Client: The target is a DUF2384 domain-containing protein from Chitinophaga: MNLKSDKAKTGAGKKPAAPRKSLTDDMLVSYESIVKMQEMLYSKKIEAARAGVTKEQLTRLKEIFELDYDTLSTLLIVTNRSLHLKKGKDILSRNVSDRIIAIADVFSLGYNVFRERELFHNWLKSPSDDLDGVVPIALLDTFTGIEEVKKRLQRIDAFN

The starting binder is a 64-residue minibinder: NEKLKMLQETFKMLKELIKILKKMAKKAEEEGDEKKLREIERILMKAKVAAAEVEFFVEEEEAQ

Where do they meet?

Consultant: All structures and binding outcomes here are computed, not measured. The binder's second helix lays M45, V49 and A52 across a hydrophobic patch formed by the target's F114, L119 and I156. Both binder helices surround target F159, next to N160. Further along, the second helix meets the target's R152 and R155 and an acidic loop carrying D129, D130 and D132.

Client: Does the binder mutation F56→V cost us anything in binding?

Consultant: No cost is predicted; binding holds. Valine packs against the target's D130, R152 and R155, as phenylalanine does, so the large ring seems dispensable in this setting. The starting design remains the running best.

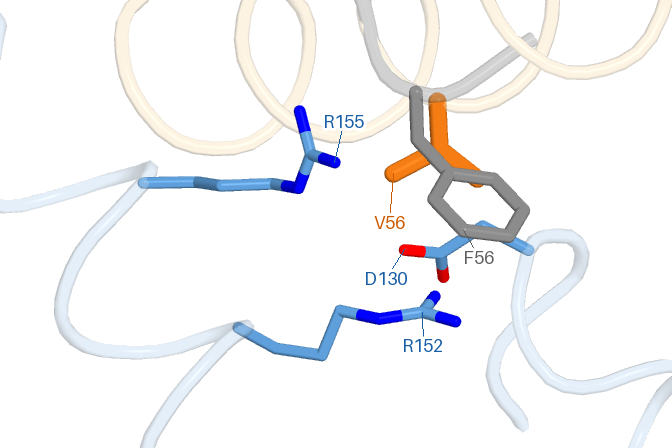
F56→V beside target D130, R152 and R155, with the old side chain gray, the new one orange and target residues blue. Only one of the repeated predictions is pictured each time, with dashes for its possible hydrogen bonds; the text goes by what most predictions agree on, which may be fewer bonds.

Client: Determine whether the variant with M45→R, K48→R and F56→H retains, exceeds or falls short of the running best's binding.

Consultant: It is predicted to fall far short, and no reliable bound arrangement emerges. In the running best, M45 rests on target F114 and L119, where a charged arginine may be unwelcome. With K48 and F56 also changed, though, no single mutation can be blamed.

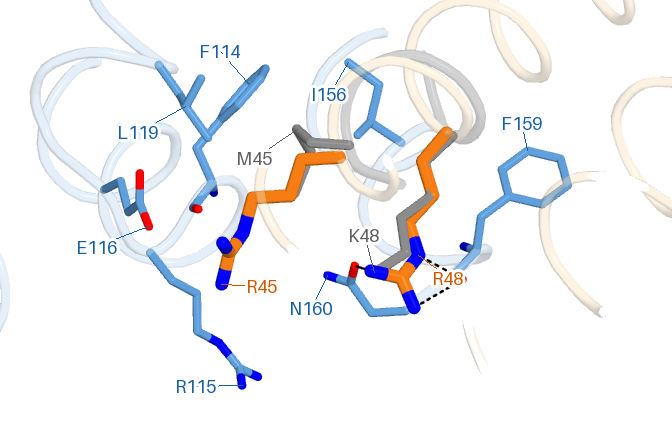
M45→R and K48→R with target F114, L119, F159 and N160.

Client: Is binding preserved in the A51→V variant?

Consultant: No, predicted binding is reduced. Valine still touches target F159, but binder I18 loses its contact with that ring while binder E55 gains one. The added bulk probably disturbs how the two helices enclose F159.

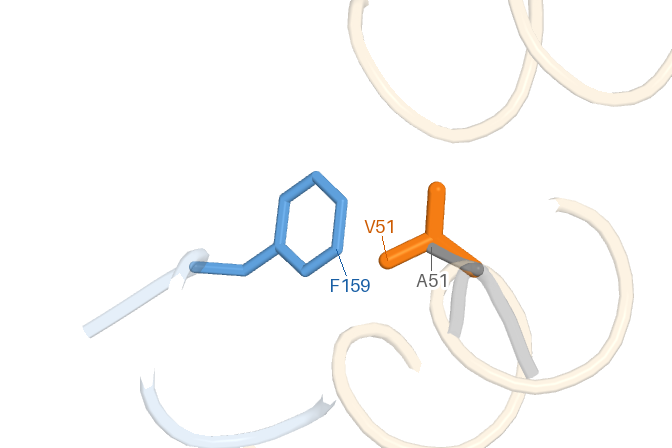
A51→V next to target F159.

Client: Does K48→Q reduce binding?

Consultant: Yes, sharply, in the prediction. Lysine lies against target F159 and N160 and hydrogen-bonds to N160. Glutamine keeps that bond and the F159 packing, and adds a hydrogen bond to the F159 backbone, so the contacts hardly explain the drop. The missing positive charge may matter.

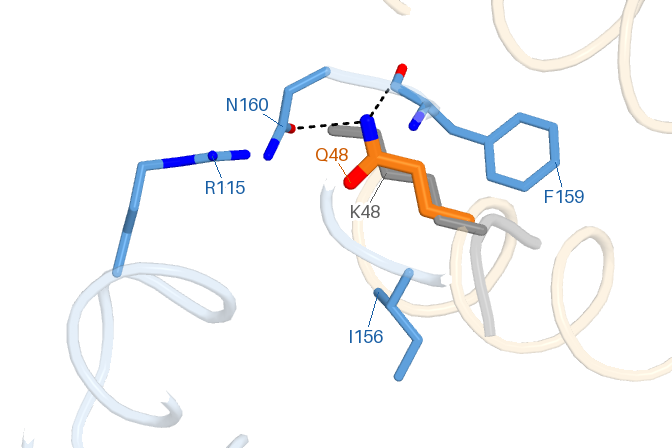
K48→Q with target I156, F159 and N160.

Client: Can E53→Q be regarded as beneficial for engaging the target?

Consultant: Yes, it is predicted to be beneficial. Glutamate puts a negative charge close to target D129 and D130. Glutamine is similar in size but neutral, and it packs against D130 and hydrogen-bonds to it. Trading repulsion for a hydrogen bond likely explains the gain. This variant becomes the running best.

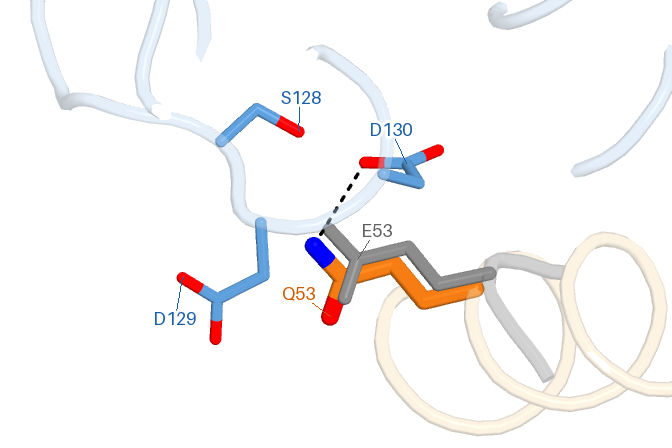
E53→Q beside target S128, D129 and D130.

Client: Does K48→M cost us anything?

Consultant: Yes, some predicted binding is lost. Methionine keeps the packing on target F159 and N160 and reaches I156, but the hydrogen bond to N160 goes, as does binder R42's contact with target L119. Extra hydrophobic contact apparently cannot replace lysine's charged tip.

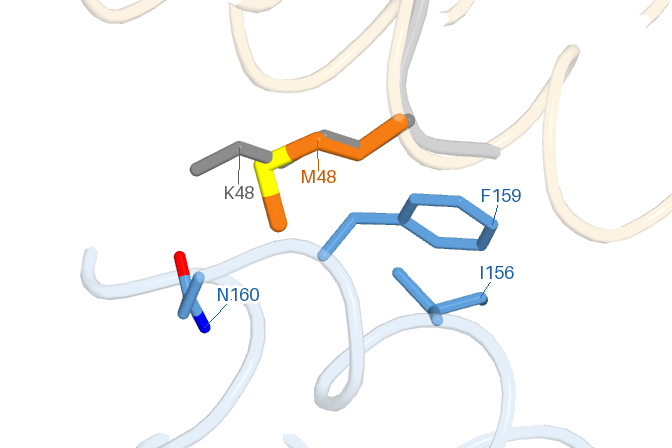
K48→M with target I156, F159 and N160.

Client: How does the variant with I18→A, A52→R and E55→N compare with the running best?

Consultant: It falls far short in the prediction, with no convincing docked structure. The mutations shorten a side chain that touches target F159, put a long cation where alanine fits against R155 and I156, and remove a salt-bridge partner of R155. Any of these could contribute.

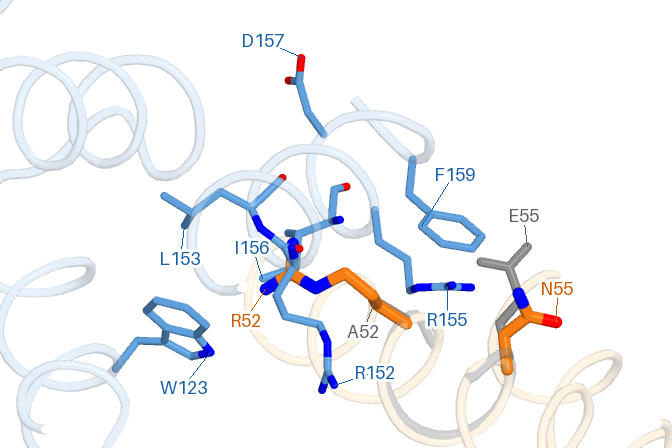
A52→R and E55→N laid onto the earlier design's pose, with target R152, R155, I156 and F159.

Client: Is binding preserved with F56→V, now that Q53 is present?

Consultant: No, this time the modelled binding is reduced. Valine again keeps the contacts with target D130, R152 and R155, and binder K15 gains one with F159, so the contacts leave the decline unexplained. A mutation tolerated in one background need not be tolerated in another.

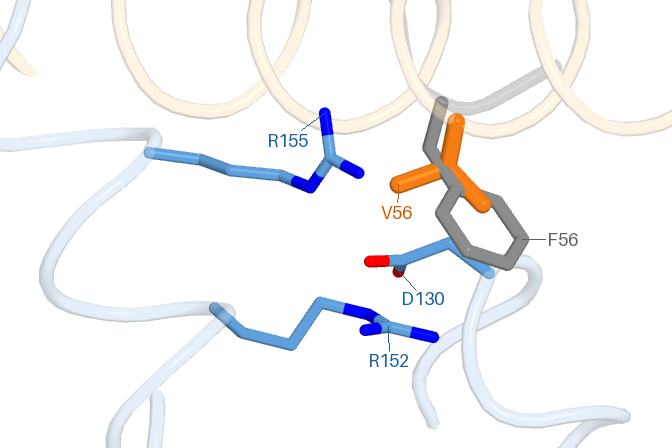
F56→V among target D130, R152 and R155.

Client: Does combining F56→V with E59→D and E60→R reduce binding?

Consultant: No, it increases predicted binding. V56 keeps the same partners, D59 preserves the salt bridge to target R155, and binder K15 again touches F159. Whereas E60 has no steady target contact, R60 forms a salt bridge with D132 and a hydrogen bond to the D130 backbone, despite lying near the like-charged R152.

Since F56→V alone is unfavorable here, the gain appears to need one or both of the other mutations. R60's new contacts are a plausible cause, but its effect is not separated from that of D59. All three mutations join Q53 in the running best.

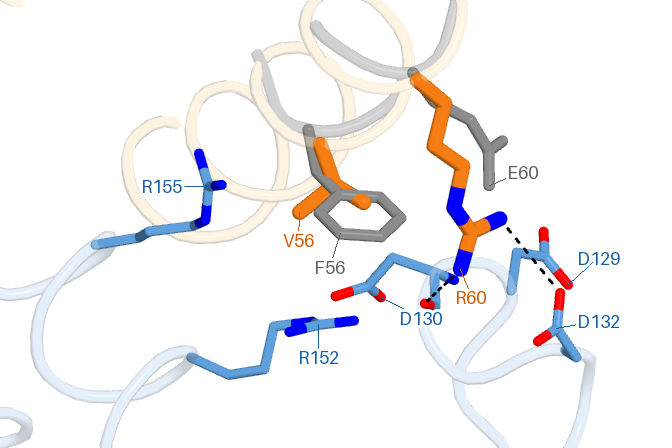
F56→V and E60→R with target D130, D132, R152 and R155.

Client: Can A52→E, V56→N and F57→Y together be regarded as beneficial?

Consultant: No, they are predicted to be strongly detrimental. E52 gains a salt bridge to target R152, and N56 hydrogen-bonds to D130 and R155, but both give up packing on R155. Y57 keeps only D129 of phenylalanine's two loop contacts, and binder Q53 loses D130 altogether, while binder K22 picks up N160. The new polar bonds seem a poor exchange for the earlier close fit, though the mutations cannot be judged individually.

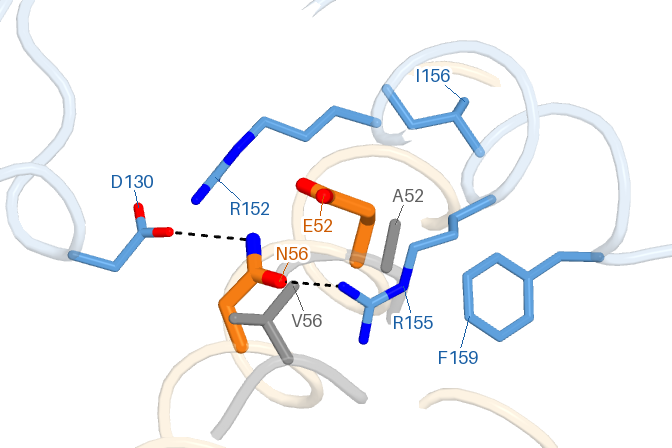
A52→E and V56→N with target D130, R152, R155 and I156.

Client: Do F11→L, I20→E and E62→K cost us anything?

Consultant: No, binding is expected to hold. Leucine only grazes target F159, where phenylalanine packs against it, and binder E55 gains a contact with that ring. Positions 20 and 62 have no steady target contact before or after. F11 therefore looks less critical than its location suggests. The running best is unchanged.

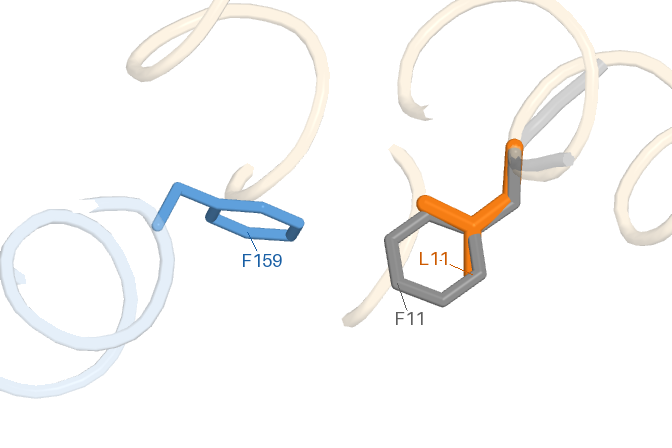
F11→L near target F159.

Client: Determine whether the K15→M variant retains, exceeds or falls short of the running best's binding.

Consultant: By prediction, it falls short. Both side chains pack against target F159, so the contacts offer no clear reason. Making this neighbor of the ring more hydrophobic brings no advantage.

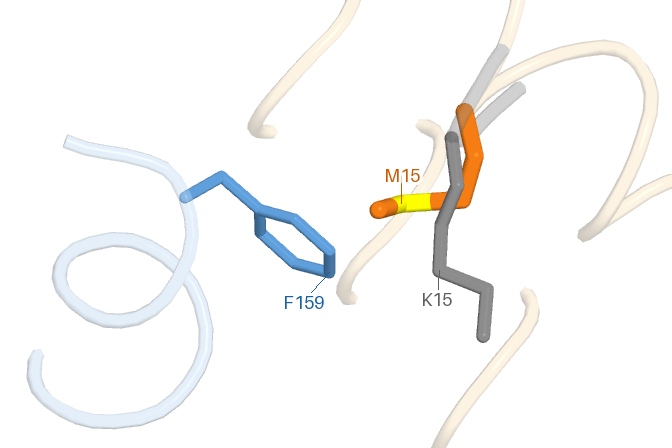
K15→M beside target F159.

Client: Is binding preserved with K48→M, V56→M and F57→Y?

Consultant: No, the computed binding is greatly reduced. M48 again gains target I156 while losing the hydrogen bond to N160. M56 keeps valine's partners, but Y57 only brushes D129 and D130, and binder Q53 loses its hydrogen bond to D130. K48→M is unfavorable alone in an earlier background, and the looser hold on the loop may add to that.

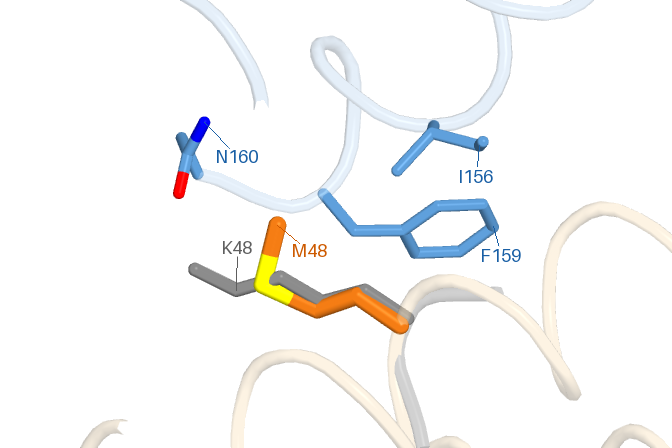
K48→M against target I156, F159 and N160.

Client: Does K48→E reduce binding?

Consultant: Yes, the predicted reduction is large, and the binder finds no dependable position on the target. A shorter, negative side chain replaces the lysine that meets target F159 and N160. Glutamine, methionine and glutamate all do worse here, which suggests that lysine's positive charge and reach both count.

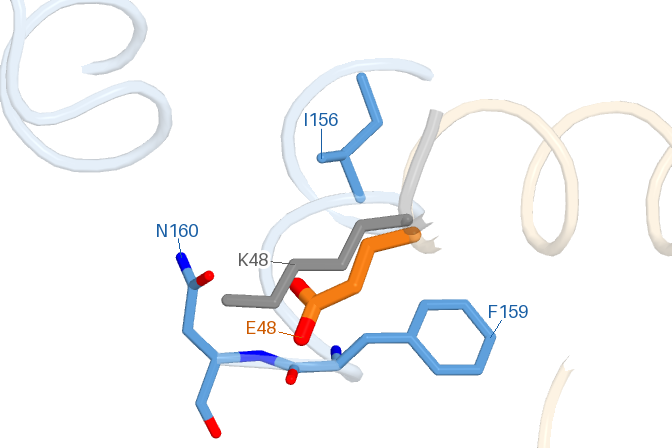
K48→E laid onto the earlier design's pose, with target I156, F159 and N160.

Client: Can I18→E be regarded as beneficial?

Consultant: No, it is highly detrimental in the prediction, leaving no trustworthy bound structure. Isoleucine gives target F159 a nonpolar surface to rest on. A carboxylate there is probably costly to bury, and it might also disturb the packing between the binder's helices.

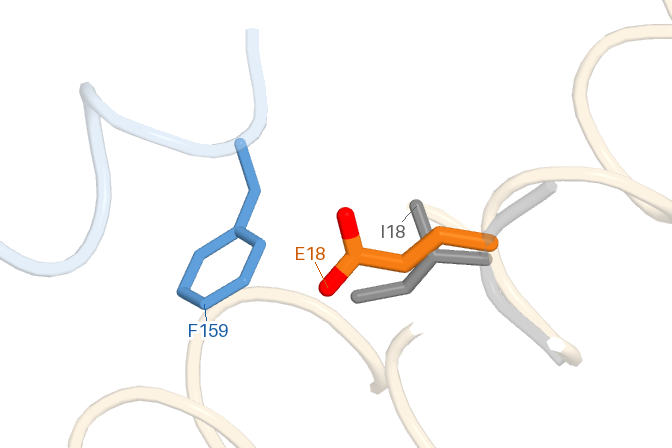
I18→E laid onto the earlier design's pose, next to target F159.

Client: Do K26→Q, V56→I and V58→I cost us anything?

Consultant: Yes, there is a predicted loss. Positions 26 and 58 make no steady target contact either way, and I56 keeps valine's partners. However, binder Q53 stops packing on target D130, and binder R60 loses its salt bridge to D132. The added bulk may shift the helix against the loop, though no one mutation is isolated.

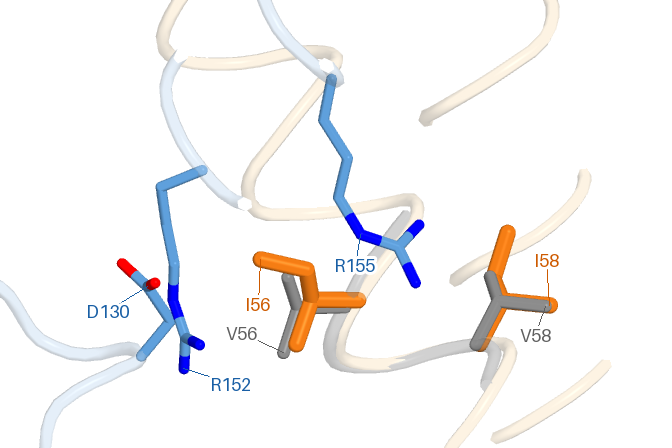
V56→I and V58→I with target D130, R152 and R155.

Client: Which design comes out best overall?

Consultant: The one carrying E53→Q, F56→V, E59→D and E60→R. It is predicted to bind far better than the start, with a confidently modelled interface. Its sequence is: NEKLKMLQETFKMLKELIKILKKMAKKAEEEGDEKKLREIERILMKAKVAAAQVEVFVDREEAQ

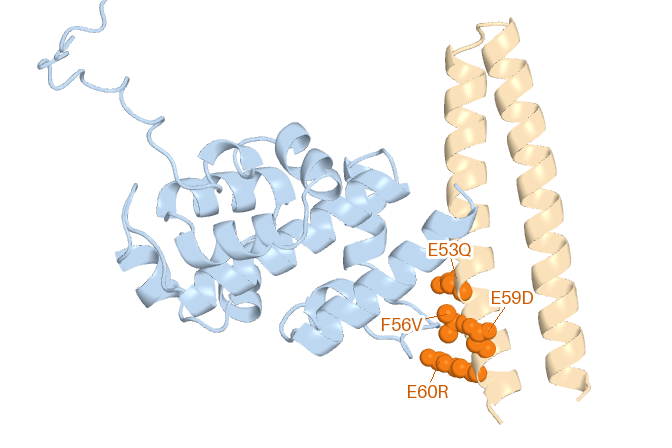
The whole final complex, with the target pale blue, the binder pale orange and the side chains that differ from the start as orange spheres.

Client: So what does this target want from a binder?

Consultant: Around target F159 and N160, the predictions favor a hydrophobic I18, a small A51 and lysine at binder positions 15 and 48, with more latitude at 11. The best design also keeps nonpolar M45, V49 and A52 on the patch of F114, L119 and I156, though none is varied alone.

At the target's acidic loop, the predictions favor a neutral hydrogen-bond donor, Q53. They also favor V56, D59 and R60 as a set, with R60 reaching target D132, F57 lying on the loop, and the acidic E55 and D59 pairing with target R155.

They argue against negative charge at binder positions 18, 48 and 53, extra bulk at 51, methionine in place of either lysine, and combinations that loosen the hold on target D130 and D132, even when new contacts appear elsewhere.